Nanobody variants against a GIY-YIG domain: which side chains suit the surface?

The target is a GIY-YIG domain-containing protein from Alphaproteobacteria, and the sequence shown may be one domain of it. The binder is a nanobody, a single antibody domain that makes contact mainly through its CDR loops. Every structure here is predicted, and each verdict on binding is computed from those models, not measured. Residues are numbered sequentially along each chain as shown, not by an antibody scheme.

Target sequence: MDTKSSIGSDGKVQKTNIQTGRDLIKSQIPLLPQKPGVYRMLDEGGNVLYVGKAVNLKKRVVSYTKPERISQRILRMVSETRKLEIITTHTEVEALLLESNLIKQFKPRFNVLLRDDKSFAQYIFTRR

Starting nanobody sequence: QVQLVESGGGLVQPGGSLRLSCAASGFTFSDYSMNWYRQVPGQGLEWVTSIQTSGTTNYADSVKGRFTVSRDNPKSTVSLQMNSLKPEDTGVYYCMALKFSIRGTVHWGQGTQVTVSS

The predicted pose of the binder on its target:
Amino acid sequence: MDTKSSIGSDGKVQKTNIQTGRDLIKSQIPLLPQKPGVYRMLDEGGNVLYVGKAVNLKKRVVSYTKPERISQRILRMVSETRKLEIITTHTEVEALLLESNLIKQFKPRFNVLLRDDKSFAQYIFTRR
Amino acid sequence: QVQLVESGGGLVQPGGSLRLSCAASGFTFSDYSMNWYRQVPGQGLEWVTSIQTSGTTNYADSVKGRFTVSRDNPKSTVSLQMNSLKPEDTGVYYCMALKFSIRGTVHWGQGTQVTVSS
């Protein structure tokens, strides 16, 4: 885990890549809804790193700021993250479907080999 | 009020063509990616194609080469040209508008029926 920051000779704070990504994510948390939906993380170049879903978007995003609770793969993803975006959905089933299809569309580097749960897709419109 | 209204569905023979249209209102159309989904009988909702704000398009493998998506930002419309239609393309086609942001949301149309049958 790399959480250090330091002050350079000119008085400016210099941050590691992981600290930069974590601070960005932390800055967005007050703006996030406690609703189901999907989120995506983008790197400095605007490339989609990861698409995820949550029953509670705010709670899920908070977990990325807690390095003791995330894997080395997720920590690497956080270190590259420079933008966080979301879509709020009405239900968690809608979020699951949307996540699956956005992964197929964007093919994010950190979603490699994640399996789609296609069993939920048949029920989305009966619950709207 | 946000509205997405699909049109252009109908009955067509296998190998035929249809052009679907979706008219949007109530939001800044150029800020949204536009998407087509379909509900196939006996299956769930399936992503068909997307056209991003940049104009970049993506297609599901099952329709690639046969379907073409386009958008007209001044007219706030997205269109789907469907060629070489197969019975497997039968379903209700939905227009969907999507904007990723810190407060992003999704809007769905009510759908238009496409039936491919002899």
């Amino acid at each position: 885990m790399d959480t250090k920051s330091s002050i350079g000779s000119d008085g400016k704070v210099q941050k590691t890549n992981i600290q930069t990504g974590r601070d960005l994510i932390k800055s967005q948390i007050p703006l996030l809804p406690q609703k189901p939906g999907v989120y995506r993380m983008l790197d400095e170049g605007g490339n989609v790193l990861y698409v995820g879903k949550a029953v509670n978007l705010k709670k899920r995003v908070v977990s990325y700021t807690k390095p003791e609770r995330i894997s080395q793969r997720i920590l690497r993803m956080v270190s590259e993250t420079r933008k966080l975006e979301i879509i709020t959905t009405h239900t968690e089933v809608e979020a699951l479907l949307l996540e699956s299809n956005l992964i197929k569309q964007f093919k994010p580097r950190f979603n490699v080999l994640l399996r789609d749960d296609k069993s939920f897709a048949q029920y989305i419109f009966t619950r709207r | 009020q946000v509205q997405l209204v699909e049109s252009g569905g109908g009955l067509v023979q296998p190998g035929g063509s249809l052009r679907l249209s979706c008219a949007a209102s109530g939001f800044t159309f150029s800020d949204y990616s536009m998407n087509w989904y379909r509900q196939v009988p006996g299956q769930g909702l399936e992503w068909v194609t997307s056209i991003q704000t940049s104009g970049t398009t993506n297609y599901a493998d099952s329709v690639k080469g046969r379907f073409t998506v386009s958008r007209d930002n001044p007219k706030s419309t997205v269109s789907l040209q469907m060629n070489s239609l197969k019975p497997e393309d039968t379903g209700v086609y939905y227009c969907m508008a999507l904007k990723f942001s810190i407060r992003g949301t999704v809007h769905w149309g009510q759908g238009t029926q496409v039936t491919v049958s002899s």

The starting design sits on the target mainly through CDR3. Its Phe100 lies against a largely hydrophobic patch made by target residues Val38, Arg40, Glu85, Ile86, Ile87 and Leu102. Nearby, Ile102 rests on target Gln28, Leu31 and Leu32, while Leu98 and Val106 both touch target Ile87. Ser101 and Gly104 form backbone hydrogen bonds with target Ile86 and Thr88. At the edges, Asn58 in CDR2 meets target Gln105, and framework residue Trp108 hydrogen-bonds to target Glu94. This design is the first running best, and each variant below is built on the running best of its moment.

What happens with glycine in place of Asn58 and valine in place of Phe100?
Result: this variant is a much poorer predicted binder, so the running best stays. Before the change, Asn58 touches target Gln105 and Phe100 covers the hydrophobic patch. Afterwards the model offers no dependable placement for either new residue. Valine is smaller than phenylalanine and has no ring, so it probably fills the patch less well, though the glycine mutation may share the blame.

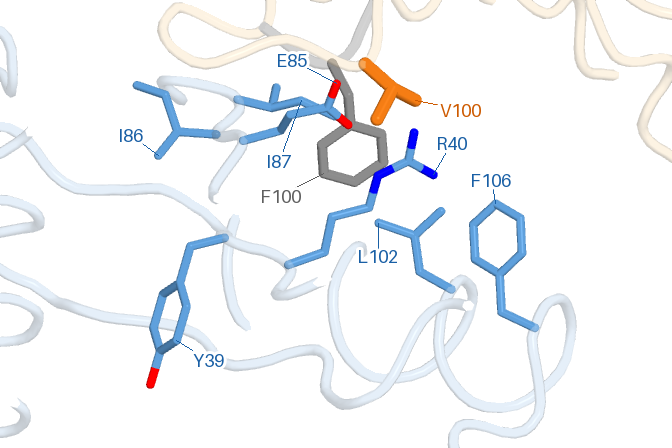
Valine in place of Phe100, laid onto the earlier pose, with the old side chain gray, the new one orange and target residues such as Tyr39, Ile86, Ile87 and Leu102 blue. Here and below, any dashes link polar atoms that lie close in one sampled model; the discussion ignores those that don't recur across predictions.

What if tryptophan replaces Phe100, asparagine replaces Arg103 and arginine replaces Val106?
Result: the three mutations together are predicted to boost binding by a large margin, and the variant becomes the running best. Trp100 keeps all of Phe100's contacts and adds target Tyr39. Arg106 still touches target Ile87 and now forms a salt bridge with target Glu94. Residue 103 grazes target Ile86 both before and after. A larger aromatic surface and a new pairing of opposite charges likely both suit this site, but the variant can't say how much each contributes.

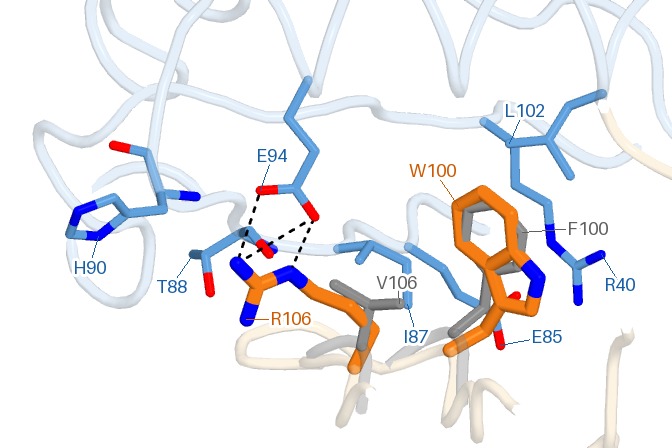
Tryptophan in place of Phe100 and arginine in place of Val106, with target residues including Arg40, Glu85, Ile87 and Glu94.

Can arginine in place of Ile102 work alongside alanine in place of Thr105?
Result: the pair is expected to hurt, and the running best is unchanged. Ile102 rests on target Gln28, Leu31 and Leu32, whereas Arg102 keeps only Leu31. Ala105 loses a light touch on target Thr88, and neighbouring Gly104 loses its backbone hydrogen bond with that same residue. A charged side chain is probably a poor match for the leucines here.

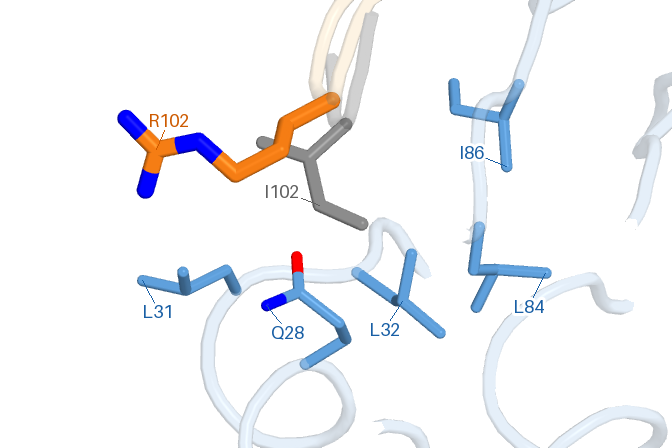
Arginine in place of Ile102, near target Gln28, Leu31, Leu32, Leu84 and Ile86.

What follows from tryptophan in place of Ser101 together with tyrosine in place of Arg106?
Result: binding is predicted to diminish sharply, and the variant is set aside. Ser101 had shared a backbone hydrogen bond with target Ile86, and Arg106 had held target Glu94 through the salt bridge. The model can't place either replacement reliably. Tyrosine carries no positive charge to pair with Glu94, and the bulk of tryptophan may also be unwelcome at 101.

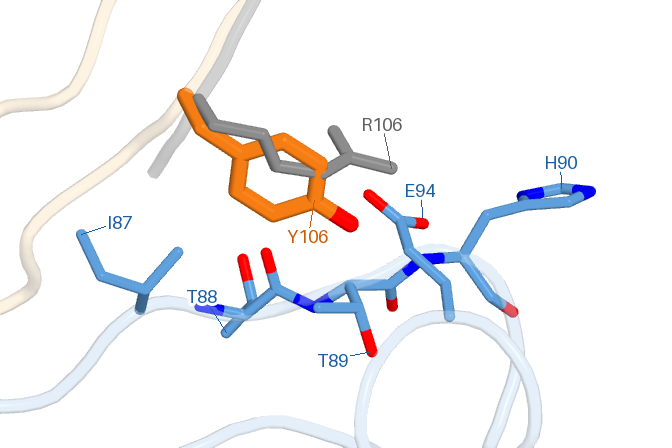
Tyrosine in place of Arg106, laid onto the earlier pose, near target Ile87, Thr88, Thr89, His90 and Glu94.

Does the site accept threonine in place of Asn58 with leucine in place of Trp100?
Result: this is a far poorer predicted binder than the running best, which stays in place. Asn58 makes only slight contact with target Gln105 at this stage, while Trp100 spans the whole patch from target Val38 to Leu102. Neither new residue gets a trustworthy position. Leucine is hydrophobic but smaller than tryptophan and not aromatic, which may be why it falls short.

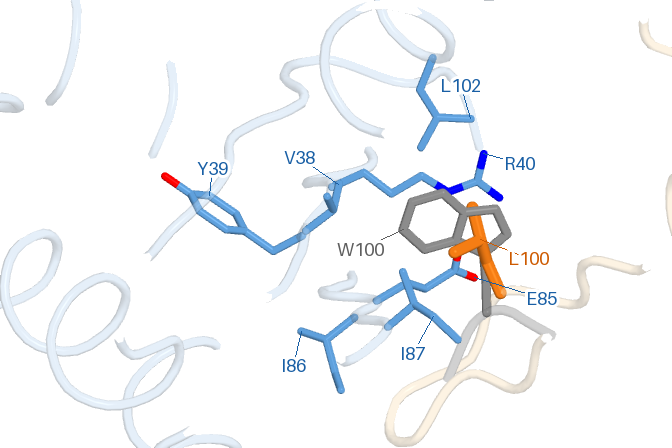
Leucine in place of Trp100, with target Val38, Tyr39, Arg40, Glu85, Ile86, Ile87 and Leu102.

How does the design respond to arginine in place of Lys99 and leucine in place of Ile102?
Result: the variant is a better predicted binder and becomes the running best. Arg99 brushes target Ile86 and Ile87 just as Lys99 did, and both carry a positive charge. Leu102 keeps target Gln28 and Leu31 but gives up Leu32. The listed contacts therefore don't explain the gain; they show only that both mutations preserve the chemistry of their positions.

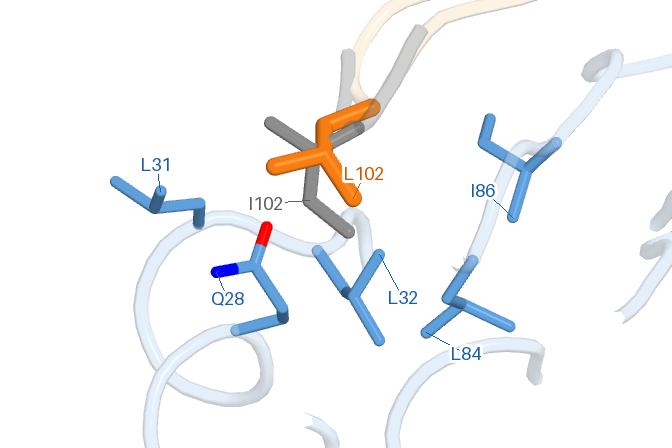
Leucine in place of Ile102, beside target Gln28, Leu31, Leu32, Leu84 and Ile86.

What if tyrosine replaces Leu98, glutamine replaces Ser101 and isoleucine returns in place of Leu102?
Result: the trio is expected to hurt badly, and the running best holds. Yet many contacts look sound. Tyr98 keeps target Ile87 and adds Leu102, Gln101 keeps the backbone hydrogen bond with target Ile86, Ile102 regains target Leu32, and Arg106 gains a hydrogen bond to target His90. The one listed loss is the hydrogen bond from Trp47's backbone to target Asn101, which hardly seems enough to account for so large a drop.

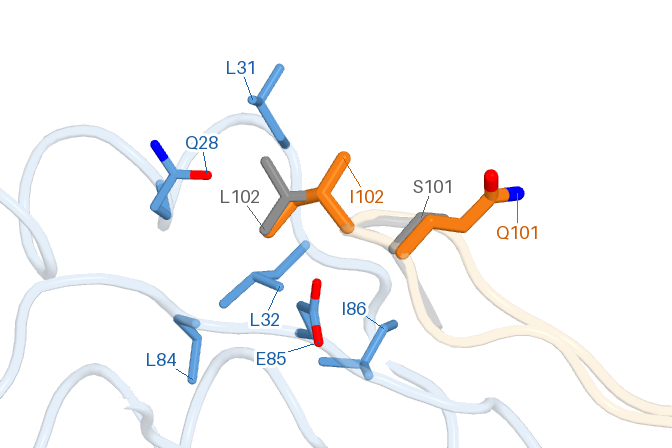
Isoleucine in place of Leu102 and glutamine in place of Ser101, near target Gln28, Leu31, Leu32 and Ile86.

Would phenylalanine in place of Trp100 and isoleucine in place of Leu102 do as well?
Result: no, binding is predicted to diminish by a large margin, and neither mutation is kept. Phe100 still covers most of the patch but loses target Tyr39, while Ile102 gains target Leu32. The smaller aromatic surface at 100 is a plausible cause, although both positions changed at once.

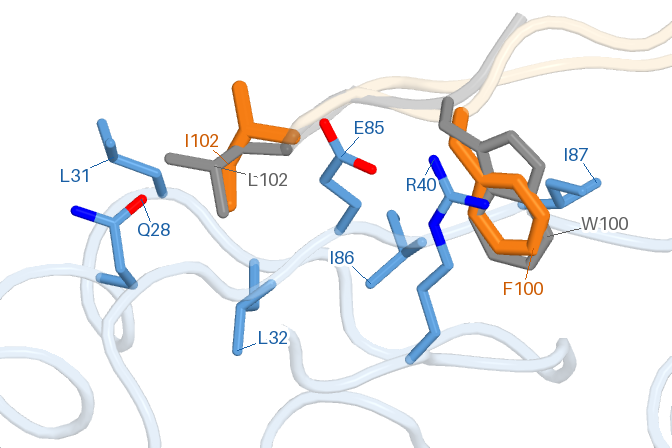
Phenylalanine in place of Trp100 and isoleucine in place of Leu102, with target residues including Leu31, Arg40, Glu85 and Ile87.

What do histidine in place of Asn58, leucine in place of Thr105 and valine in place of Arg106 do together?
Result: they make a much poorer predicted binder, and the running best remains. His58 makes fuller contact with target Gln105, and Leu105 grazes target Ile87 and Thr88 as before. Val106, however, keeps only Ile87, losing target Thr89 and the salt bridge with Glu94. Trp47's backbone hydrogen bond to target Asn101 goes too. Losing the charge pairing is the likeliest problem.

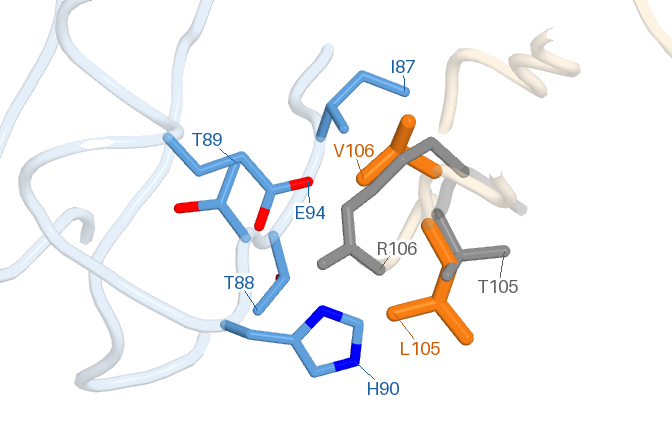
Valine in place of Arg106 and leucine in place of Thr105, near target Ile87, Thr88, Thr89, His90 and Glu94.

Can phenylalanine in place of Leu102 and leucine in place of Arg106 hold the site?
Result: this variant is expected to hurt, though less severely than the one before, and it isn't carried forward. Phe102 keeps target Leu31 but drops Gln28. Leu106 still touches target Ile87 and Glu94, but an uncharged side chain can't form the salt bridge, which probably matters. Trp47's backbone hydrogen bond to target Asn101 is lost as well.

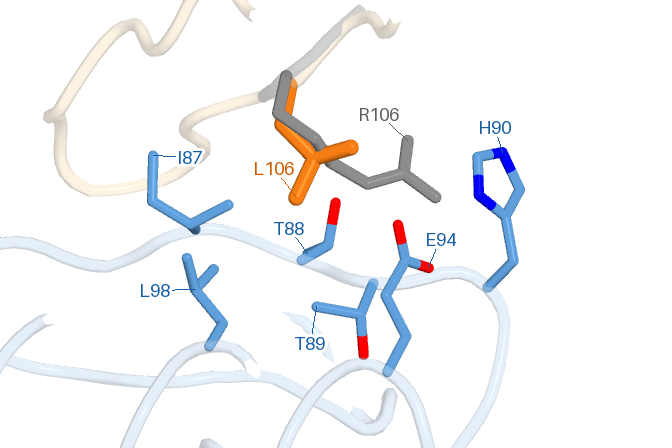
Leucine in place of Arg106, with target Ile87, Thr88, Thr89, His90, Glu94 and Leu98.

What about threonine in place of Ser50 and isoleucine in place of Trp100?
Result: the pair is a far poorer predicted binder, leaving the running best as it was. Ser50, in CDR2, had hydrogen-bonded to target Gln105, and Trp100 had covered the central patch. The model settles on no firm position for either replacement. Isoleucine offers less surface than tryptophan and no aromatic ring, a likely weakness here.

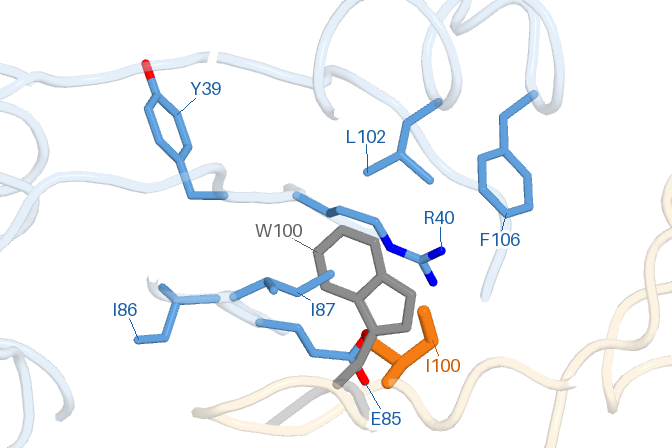
Isoleucine in place of Trp100, near target Tyr39, Arg40, Glu85, Ile86, Ile87, Leu102 and Phe106.

Do arginine in place of Asn58, valine in place of Thr105 and threonine in place of Arg106 improve matters?
Result: they are predicted to diminish binding strongly, and the variant is dropped. Arg58 reaches target Gln105 and Phe106, and Val105 touches what Thr105 did. Thr106 keeps a hydrogen bond to target Glu94 but loses the salt bridge, along with Ile87 and Thr89. A small polar side chain probably can't replace a long, charged one here.

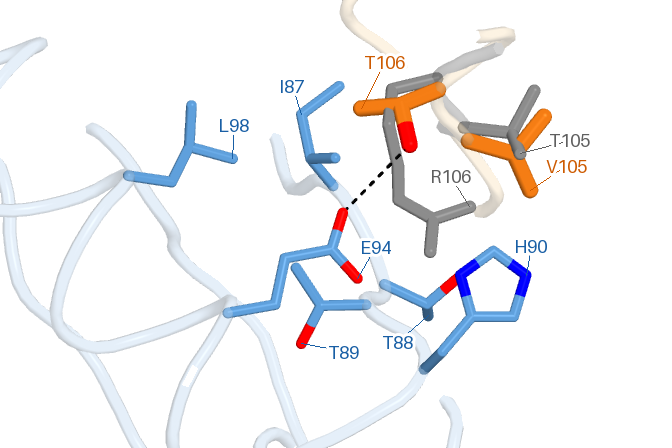
Threonine in place of Arg106 and valine in place of Thr105, with target residues including Ile87, Thr89, His90 and Glu94.

What if threonine replaces Ser33 and glutamic acid replaces Ser50?
Result: the variant is expected to help and becomes the running best. Residue 33, in CDR1, has no steady target contact either way. Glu50 keeps the hydrogen bond to target Gln105 that Ser50 made. Elsewhere, Leu102 regains target Leu32, while Leu45 lets go of target Leu97. A polar side chain at 50 fits polar Gln105, but the contacts don't clearly explain the improvement.

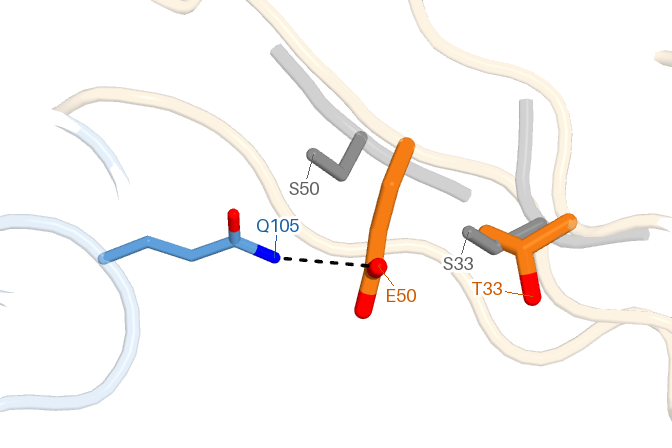
Glutamic acid in place of Ser50 and threonine in place of Ser33, with target Gln105.

Is there room for leucine in place of Glu50 and serine in place of Asn103?
Result: this is a much poorer predicted binder, and the running best stands. Leu50 only grazes target Gln105, since its side chain can't hydrogen-bond. Ser103 keeps a light touch on target Ile86 but loses Pro33 and Thr88. Leu102 also loses target Leu32, and Gly104 its backbone hydrogen bond with Ile86. The loss of polarity at 50 may contribute.

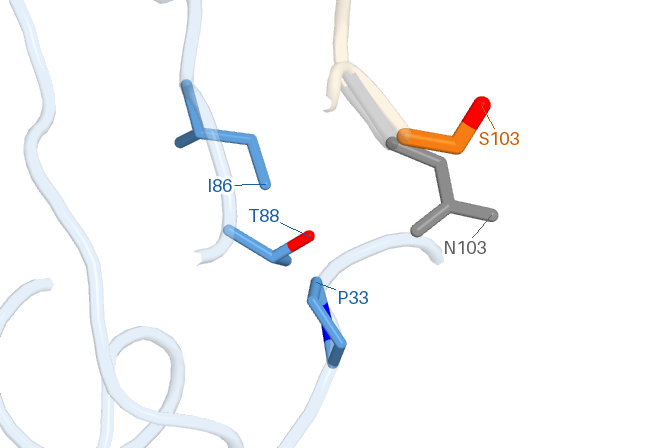
Serine in place of Asn103, near target Pro33, Ile86 and Thr88.

Finally, what do aspartic acid in place of Trp100 and threonine in place of Gly104 do?
Result: the two mutations are expected to hurt greatly, and neither is kept. Trp100 had covered the central patch, and Gly104 had made backbone hydrogen bonds with target Ile86 and Thr88. Neither replacement finds a dependable position. A small, negatively charged side chain is probably a poor partner for so hydrophobic a patch.

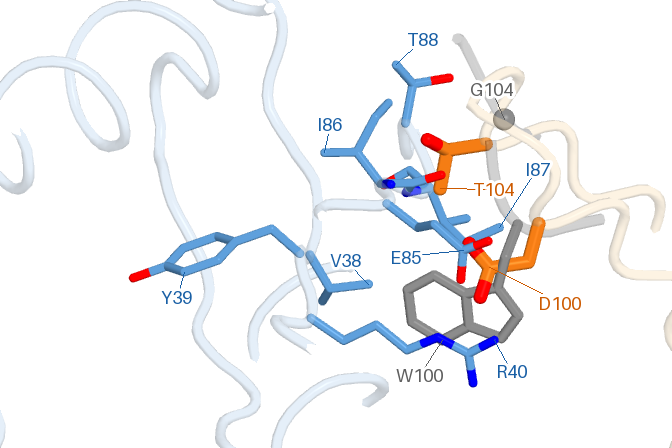
Aspartic acid in place of Trp100 and threonine in place of Gly104, laid onto the earlier pose, with target residues including Val38, Arg40, Ile86 and Thr88.

The overall best is therefore the variant that brought in Thr33 and Glu50, which also carries Arg99, Trp100, Leu102, Asn103 and Arg106. It is a far better predicted binder than the starting design.

Final nanobody sequence: QVQLVESGGGLVQPGGSLRLSCAASGFTFSDYTMNWYRQVPGQGLEWVTEIQTSGTTNYADSVKGRFTVSRDNPKSTVSLQMNSLKPEDTGVYYCMALRWSLNGTRHWGQGTQVTVSS

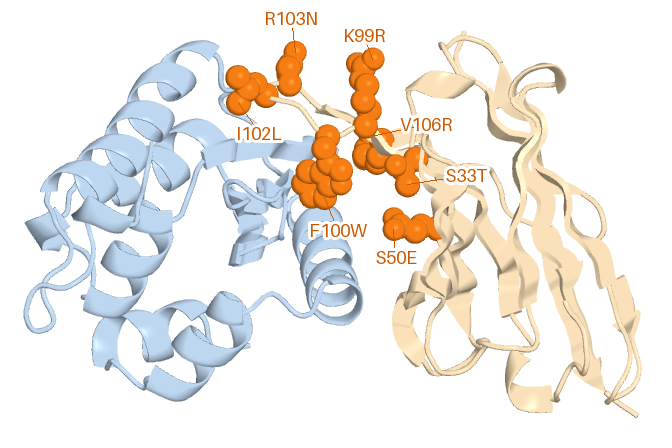
The whole final complex, with the target pale blue, the binder pale orange and the side chains that differ from the start shown as orange spheres.

What does this target want from a binder? The predictions favor a large aromatic side chain at binder position 100, against target Val38, Tyr39, Arg40, Glu85, Ile86, Ile87 and Leu102. Tryptophan serves best; variants with phenylalanine, valine, leucine, isoleucine or aspartic acid there all fare worse, though each carried another mutation. At 106 they favor arginine, which pairs with target Glu94; tyrosine, valine, leucine and threonine all appear in poorer variants. At 102 a mid-sized hydrophobic residue suits target Leu31 and its neighbours. Leucine is the current choice, isoleucine is less certain, and arginine and phenylalanine are best avoided. At 50, a polar side chain that can hydrogen-bond to target Gln105 looks useful, and glutamic acid is the safest pick. Ser101 and Gly104 are worth leaving alone, because their backbone hydrogen bonds help line CDR3 up with target Ile86 and Thr88. Leu98, Asn58 and Thr105 also look best unchanged, but more tentatively: their replacements always came with other mutations, and extra contact from position 58 never rescued a variant.